Shaping a minibinder against a bacterial SnoaL-like protein

The target is a bacterial SnoaL-like domain-containing protein, with the sequence: MSEASREIVLNAWKTFASHDAVQIEPVFTEDAEWLAPPGNATALALDCPSHMIGRTAIAGFLANDFGRLFVADVEVTFRGIHATDDLVVIEETMRSTLPGGGHYENDYCLVFELRDGLIHRVREYMDTSRAHRMVFGAGGI

The starting design is a minibinder of 65 residues: MSRRVGKITVTGDFDLVLEKLDEAEEFLEENGYTLISILFHYNGDTDIAELEIEFEDDDDDDDER

Modelled complex:
Amino acid sequence: MSEASREIVLNAWKTFASHDAVQIEPVFTEDAEWLAPPGNATALALDCPSHMIGRTAIAGFLANDFGRLFVADVEVTFRGIHATDDLVVIEETMRSTLPGGGHYENDYCLVFELRDGLIHRVREYMDTSRAHRMVFGAGGI
Amino acid sequence: MSRRVGKITVTGDFDLVLEKLDEAEEFLEENGYTLISILFHYNGDTDIAELEIEFEDDDDDDDER
């Protein structure tokens, strides 16, 4: 059971990296939500909401908005993958190149809640101080 | 009487590496190995993934002499 939930989330992650909304949407429930920290640097830089409601909004962000900030060399390292039957926690480091050529690197903890084999809610946590420094500070955008 | 630490590394595309993760975990569980850590790297631009699994085997059960 927990192996299945882990595989659901890891396979969904591959679709996030595809930047293709048609591939991304089906991994979420229709009314899925993505909750990131209010006022986080990514949301501010992209002028996007930190709380996305509905799979169309989530897929649109991942396919069309994410790459406007993280413009090249996106790489993810999953450092922890912890699963139950209906919940998966991913500890990860993401790296990328920002507009202007600066380096971005930050640590995240994402909690994936599953419903009927689909992602129903993502609760995103991050080092918000580091994200702010890297995006808006020296070497940032 | 010794405790052996092993390491599995796999490089390939995402689907292959994910399949190998599943196979390795099933094998370790079925044979009484204890999983120590997983590290899964992924580059979405190239579709290159890399898996590193550390585990220890419990050789005290049957073969210890």
């Amino acid at each position: 059971m927990s192996e299945a939930s882990r595989e659901i989330v890891l396979n969904a992650w591959k679709t996030f990296a595809s930047h293709d909304a048609v591939q991304i949407e089906p991994v979420f429930t229709e009314d899925a939500e993505w909750l990131a920290p209010p006022g986080n640097a990514t949301a501010l830089a992209l002028d996007c909401p930190s709380h996305m409601i509905g799979r169309t909004a989530i897929a649109g962000f991942l396919a069309n908005d994410f790459g406007r900030l993280f413009v090249a060399d996106v790489e993810v390292t999953f450092r922890g993958i912890h699963a139950t039957d209906d919940l998966v926690v991913i500890e990860e480091t993401m790296r990328s190149t920002l507009p202007g050529g600066g380096h971005y690197e930050n640590d995240y903890c994402l909690v994936f809640e599953l419903r009927d084999g689909l992602i129903h809610r993502v609760r995103e946590y991050m080092d918000t101080s580091r994200a702010h420094r890297m995006v808006f500070g020296a070497g940032g955008i | 009487m010794s405790r052996r630490v092993g390491k599995i590394t796999v490089t390939g595309d995402f689907d292959l590496v994910l399949e190998k993760l599943d196979e390795a975990e099933e094998f370790l569980e079925e044979n009484g190995y204890t999983l120590i850590s997983i590290l899964f790297h992924y580059n979405g631009d190239t579709d290159i993934a890399e898996l590193e699994i550390e585990f220890e085997d419990d050789d005290d059960d049957d073969d210890e002499r």

The site spans a helix and a neighbouring strand of the target. The helix presents Glu3, Arg6, Glu7, Leu10, Trp13, Lys14, Phe16 and Ala17, while the strand runs from Glu75 through Arg79, after a loop containing Asp73 and Val74. At the start, the binder's first helix lies against the target helix, and its second strand pairs with the target strand through backbone hydrogen bonds to Val76 and Phe78. Nothing here has been tested at the bench: the structures and all effects on binding come from computation. Each round is compared with the baseline, the best design up to that point.

Round 1 makes F40L, in the binder's second strand, and predicted affinity increases. Phe40 packs against the target's Phe78 and shares a backbone hydrogen bond with it, and leucine does the same. The contacts therefore do not explain the gain, although a smaller hydrophobic side chain may fit more easily between the paired strands and the target helix. Leu40 enters the baseline.

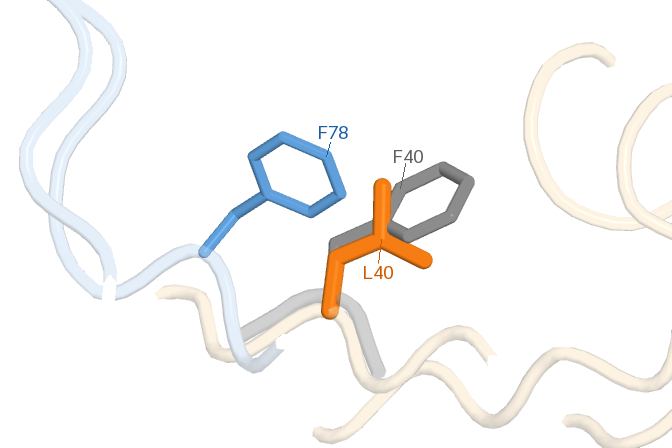
F40L beside the target's Phe78, with the old side chain in gray, the new one in orange and target residues in blue. Only one of the repeated predictions is pictured each time, with dashes for its possible hydrogen bonds; the text goes by what most predictions agree on, which may be fewer bonds.

Round 2 tries E25D in the binder's first helix, with a predicted loss. Both acids form a salt bridge with the target's Arg6, but the shorter aspartate also sits against the target's Glu3, close to a like charge. Repulsion may contribute, or glutamate's extra methylene may allow a better approach to the arginine. Glu25 stays.

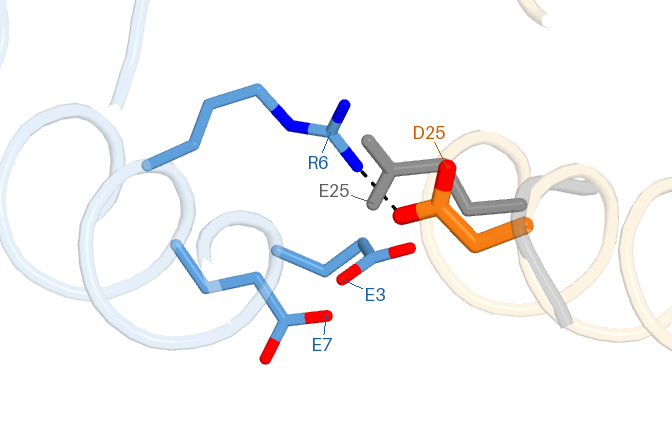
E25D near the target's Glu3, Arg6 and Glu7, with the old binder superimposed on the new pose.

In round 3, D15S leaves predicted affinity about where it was. The binder's Asp15, also in the first helix, packs against the target's Lys14 and forms a salt bridge with it, whereas serine only grazes the lysine. Elsewhere, the binder's Asp22 comes against the target's Glu3. The lost ion pair appears to be worth little, as is common when water competes for both charges. The baseline is unchanged.

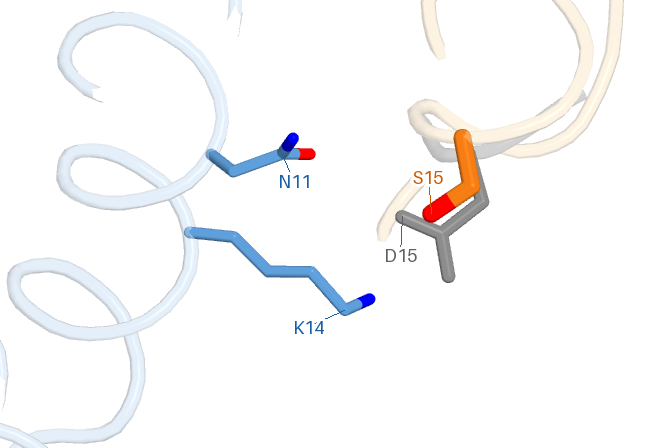
D15S with the target's Asn11 and Lys14.

Round 4 introduces F14Y, and the modelled interface improves. In the baseline, this helix residue of the binder rests on the target's Lys14 and Phe78. Tyrosine keeps the lysine contact, packs on the target's Leu10 in place of Phe78, and hydrogen-bonds to the Leu10 backbone. The binder's Tyr42 also settles against the target's Trp13. The likely advantage is that tyrosine retains a broad ring for packing while adding a hydroxyl that finds a partner. Tyr14 is carried forward.

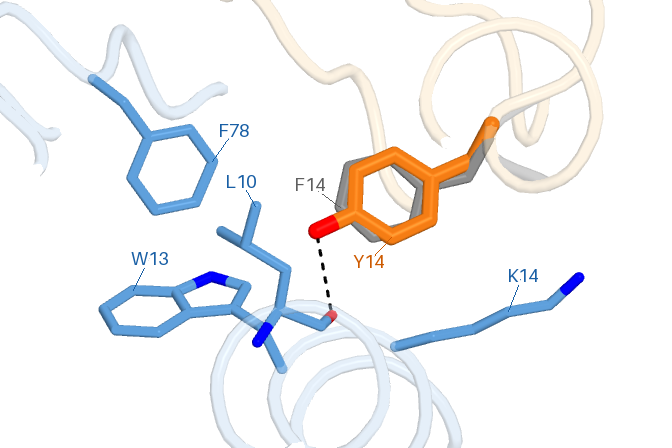
F14Y among the target's Leu10, Trp13, Lys14 and Phe78.

Round 5 combines L21E/L40S and brings a large predicted loss. In the baseline, the binder's Leu21 lies against the target's Arg6, and its Leu40 against the target's Phe78. The variant cannot be placed on the target with any confidence, so there are no new contacts to interpret. Replacing hydrophobic residues in both helix and strand with polar ones could undermine the interface or the binder's own core, and the two effects cannot be separated. Both leucines remain.

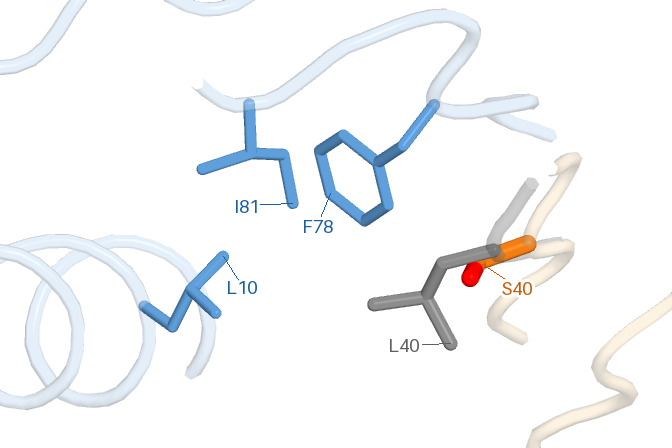
L40S with the target's Leu10, Phe78 and Ile81.

With D22S/D45A in round 6, the prediction is essentially unchanged. The binder's Asp22 has mixed surroundings on the target helix, forming a salt bridge with Arg6 while lying near the like charge of Glu7. Serine gives up both and hydrogen-bonds to Glu7, so an attraction and a repulsion may be removed together. The binder's loop residue Asp45 only brushes the target's Asp73 and Val74, and alanine makes no lasting contact. The binder's Tyr42 gains packing on the target's Ala17, but neither substitution is retained.

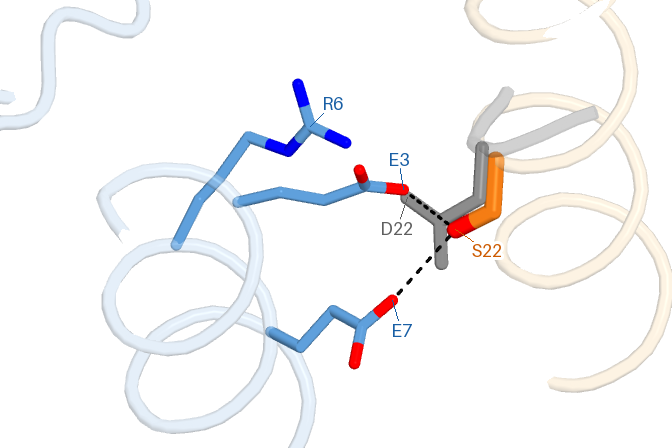
D22S beside the target's Glu3, Arg6 and Glu7.

Round 7 pairs Y14M/L21Q, and the modelled interface deteriorates sharply. Methionine still packs on the target's Lys14 but lacks the tyrosine's packing and hydrogen bond at the target's Leu10. Glutamine hardly reaches the target's Arg6, against which leucine had packed. The target's Lys14 also loses its packing with the binder's Asp15 and its salt bridge with the binder's Asp47. The binder helix seems to loosen at both positions, although neither substitution can be blamed alone. The baseline keeps Tyr14 and Leu21.

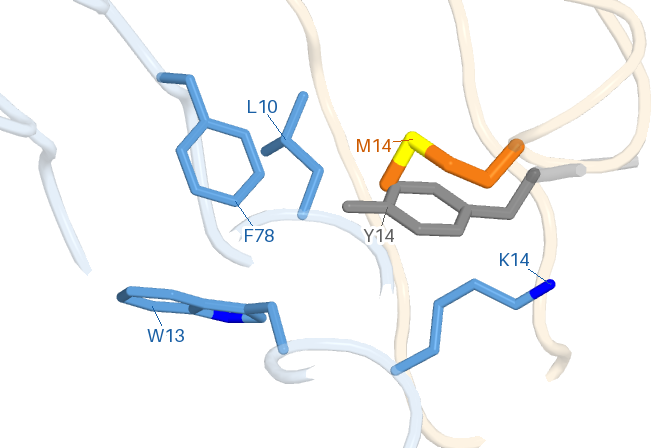
Y14M with the target's Leu10, Trp13, Lys14 and Phe78.

H41R, in round 8, gives no clear predicted gain or loss. The binder's His41, on the pairing strand, hydrogen-bonds to the target's Glu75 and Thr77 and packs on Glu75. Arginine keeps that packing and exchanges the hydrogen bonds for a salt bridge with Glu75, while the binder's Asn43 loses its own hold on the glutamate. One set of polar contacts apparently replaces another of similar value. His41 stays.

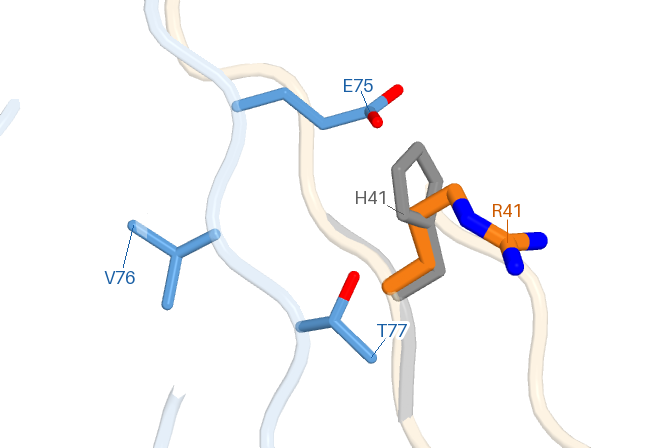
H41R opposite the target's Glu75, Val76 and Thr77.

Round 9 places D60M in the binder's acidic tail, and predicted affinity holds level. Neither side chain makes a persistent contact with the target, so the added hydrophobic surface has no evident partner. The binder's Glu25, which in this baseline lies near the target's Glu3, moves away from it without benefit, a reason for caution about blaming repulsion alone in round 2. The substitution is set aside.

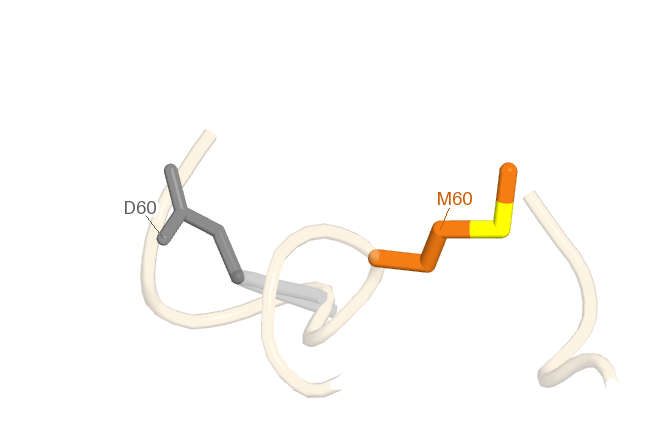
D60M, with the old binder superimposed on the new pose and no target residue near enough to be drawn.

Round 10 makes L39I/G44M, and the result is a predicted gain. On the binder strand, Leu39 packs on the target's Thr77 and Arg79, while isoleucine keeps only Arg79. In the loop that follows, Gly44 scarcely meets the target's Ala17 and Val74. Methionine packs against both, reaches the target's Trp13 and Phe16, and forms a backbone hydrogen bond with Val74. The binder's Asp45 now hydrogen-bonds to the backbone of the target's Asp73 and Val74, despite approaching the charge of Asp73.

A long, flexible, nonpolar side chain suits this hydrophobic patch, which glycine could not cover. The contacts point to Met44 as the likelier source of the gain, but the substitutions are not tested separately, and isoleucine's preference for strands could also help. Both join the baseline.

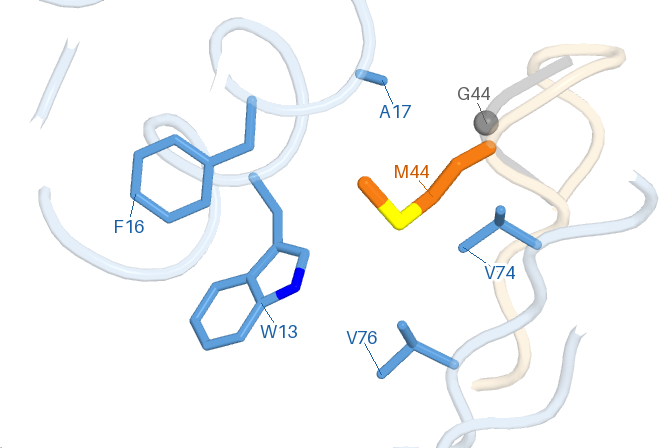
G44M among the target's Trp13, Phe16, Ala17, Val74 and Val76.

Round 11 tests D45S, with no appreciable change in predicted affinity. Serine gives up the hydrogen bonds to the backbone of the target's Asp73 and Val74 and only skims those residues, but it also removes the like charge beside Asp73. These effects may cancel, or this loop position may simply contribute little. Asp45 is kept.

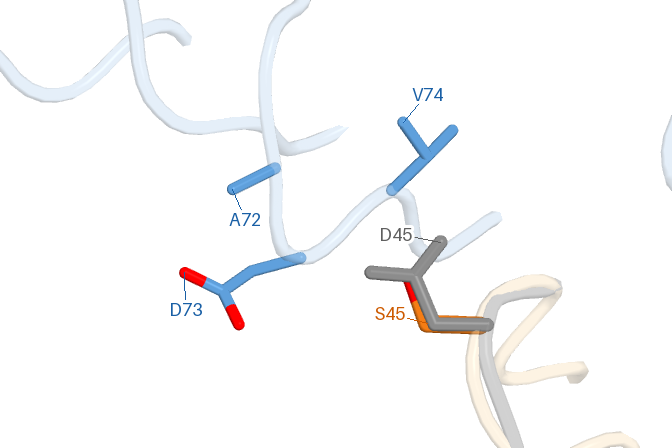
D45S beside the target's Ala72, Asp73 and Val74.

In round 12, H41T leaves the modelled interface about as good as before. Threonine preserves the histidine's hydrogen bond to the target's Thr77 and packs on the target's Glu75. The binder's Asn43 again loses its contacts with Glu75, and its Tyr42 gains one with the target's Ala17. Together with round 8, this suggests that position 41 accepts polar side chains of quite different sizes. The baseline stands.

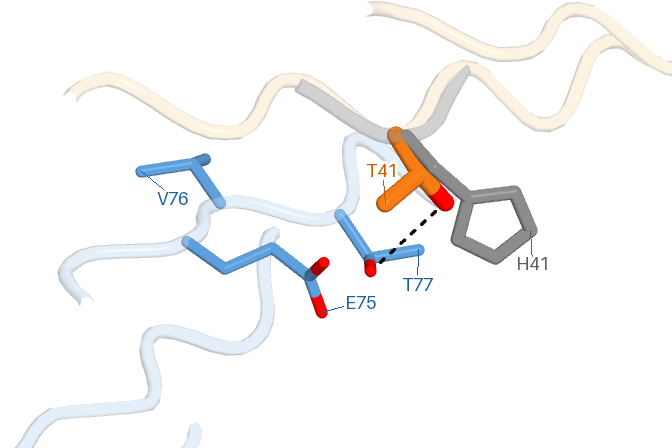
H41T opposite the target's Glu75, Val76 and Thr77.

Round 13 combines D22K/D45S, and the predicted effect is neutral. Reversing the charge at binder position 22 trades the salt bridge with the target's Arg6 for one with its Glu7, and replaces the nearby like charge of its Glu3 with a packing contact. Ser45 behaves as in round 11. Because this stretch of the target offers both signs of charge, either an acid or a base can apparently find a partner. Neither substitution is adopted.

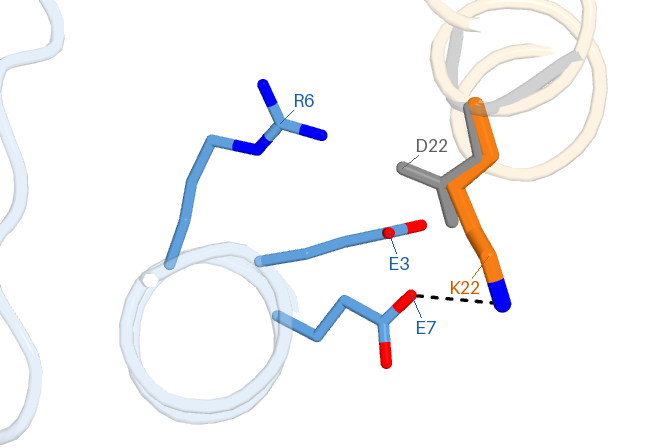
D22K with the target's Glu3, Arg6 and Glu7.

Round 14 returns to D15S on the current baseline, and predicted affinity barely moves. Serine once more surrenders the salt bridge and packing with the target's Lys14. The binder's Tyr14 picks up the target's Phe78, while its Leu40 loses the contact it has by now made with the target's Leu10. The same result in two backgrounds supports the view that this ion pair is dispensable, though without a gain Asp15 remains.

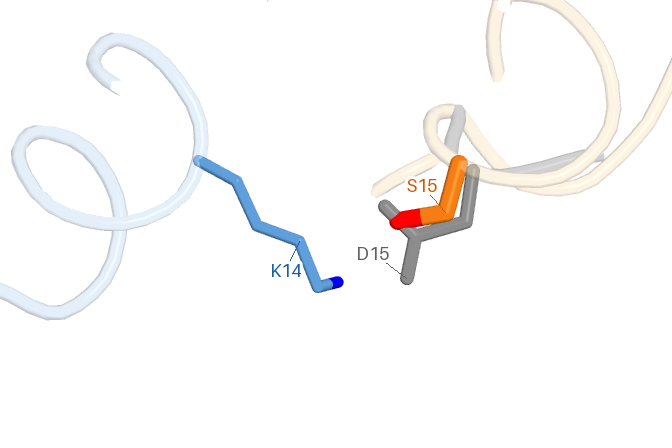
D15S beside the target's Lys14.

Round 15 makes Y42K/M44L, and predicted affinity decreases steeply. The backbone hydrogen bonds from these binder positions to the target's Val76 and Val74 survive. However, lysine does not reproduce the tyrosine's packing on the target's Trp13, and leucine touches the target's Ala17 and Val74 without reaching Trp13 or Phe16. The binder also loses packing from Ile39 to the target's Arg79 and from Leu40 to its Leu10, along with the hydrogen bond from Asp45 to its Val74. Strand pairing seems insufficient without cover over the aromatic patch, though the share of each substitution is unknown. Both are discarded.

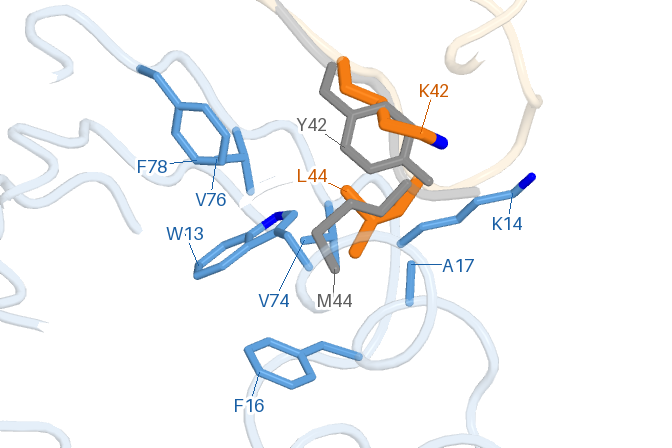
Y42K/M44L with the target's Trp13, Phe16, Ala17, Val74 and Val76.

Round 16 restores the starting residue with L40F, at a large predicted loss. Phenylalanine keeps the packing and backbone hydrogen bond with the target's Phe78 but lacks the leucine's contact with the target's Leu10. The binder's Met44 withdraws from the target's Trp13 and Phe16, and its Ile39 from Arg79. New packing of the binder's Tyr42 on the target's Ala17 and Val76 does not compensate. In keeping with round 1, the bulkier ring may shift the strand and disturb contacts well beyond its own. Leu40 stays.

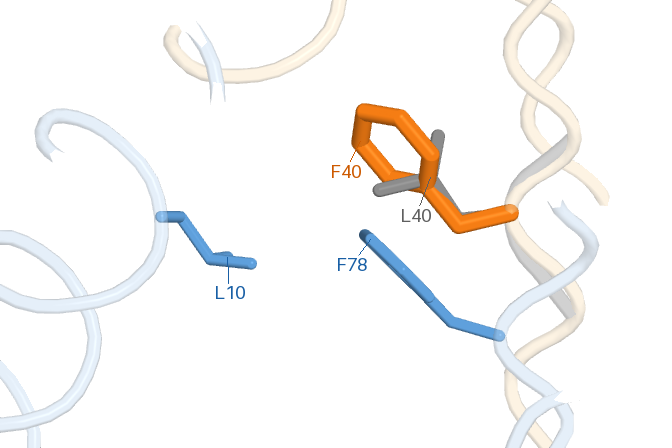
L40F with the target's Leu10 and Phe78.

The best design is the baseline established in round 10, which carries F14Y/L39I/L40L's predecessor aside, four substitutions in all.

Its sequence is: MSRRVGKITVTGDYDLVLEKLDEAEEFLEENGYTLISIILHYNMDTDIAELEIEFEDDDDDDDER

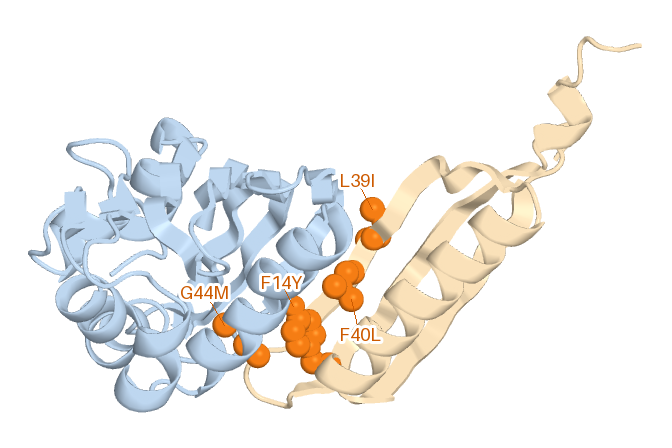
The whole final complex, with the target in pale blue, the binder in pale orange and the side chains that differ from the start as orange spheres.

With F14Y/L39I/F40L/G44M, this design shows a large predicted gain over the start, and its interface is modelled with confidence. The predictions favor a binder strand paired with the target's backbone at Val74, Val76 and Phe78, with nonpolar side chains fitted against the adjacent target helix. The clearest preferences are leucine over phenylalanine at binder position 40, against the target's Leu10 and Phe78, and tyrosine at position 14, which both packs on and hydrogen-bonds to the target's Leu10. Paired substitutions also support an aromatic residue at binder position 42 and a long hydrophobic one such as methionine at 44, covering the patch around the target's Trp13 and Phe16. Facing the target's Arg6, glutamate is preferred to aspartate at binder position 25, and leucine is the safest choice at 21, though it was never changed alone.

Binder positions 15, 22, 41 and 45 tolerate the alternatives tried, and rearranging their hydrogen bonds and salt bridges brings no predicted gain, nor does adding a hydrophobic residue to the distant tail. The changes to avoid, by these predictions, are extra bulk at position 40, polar replacements for the packing residues, and anything that uncovers the target's Leu10, Trp13 and Phe16.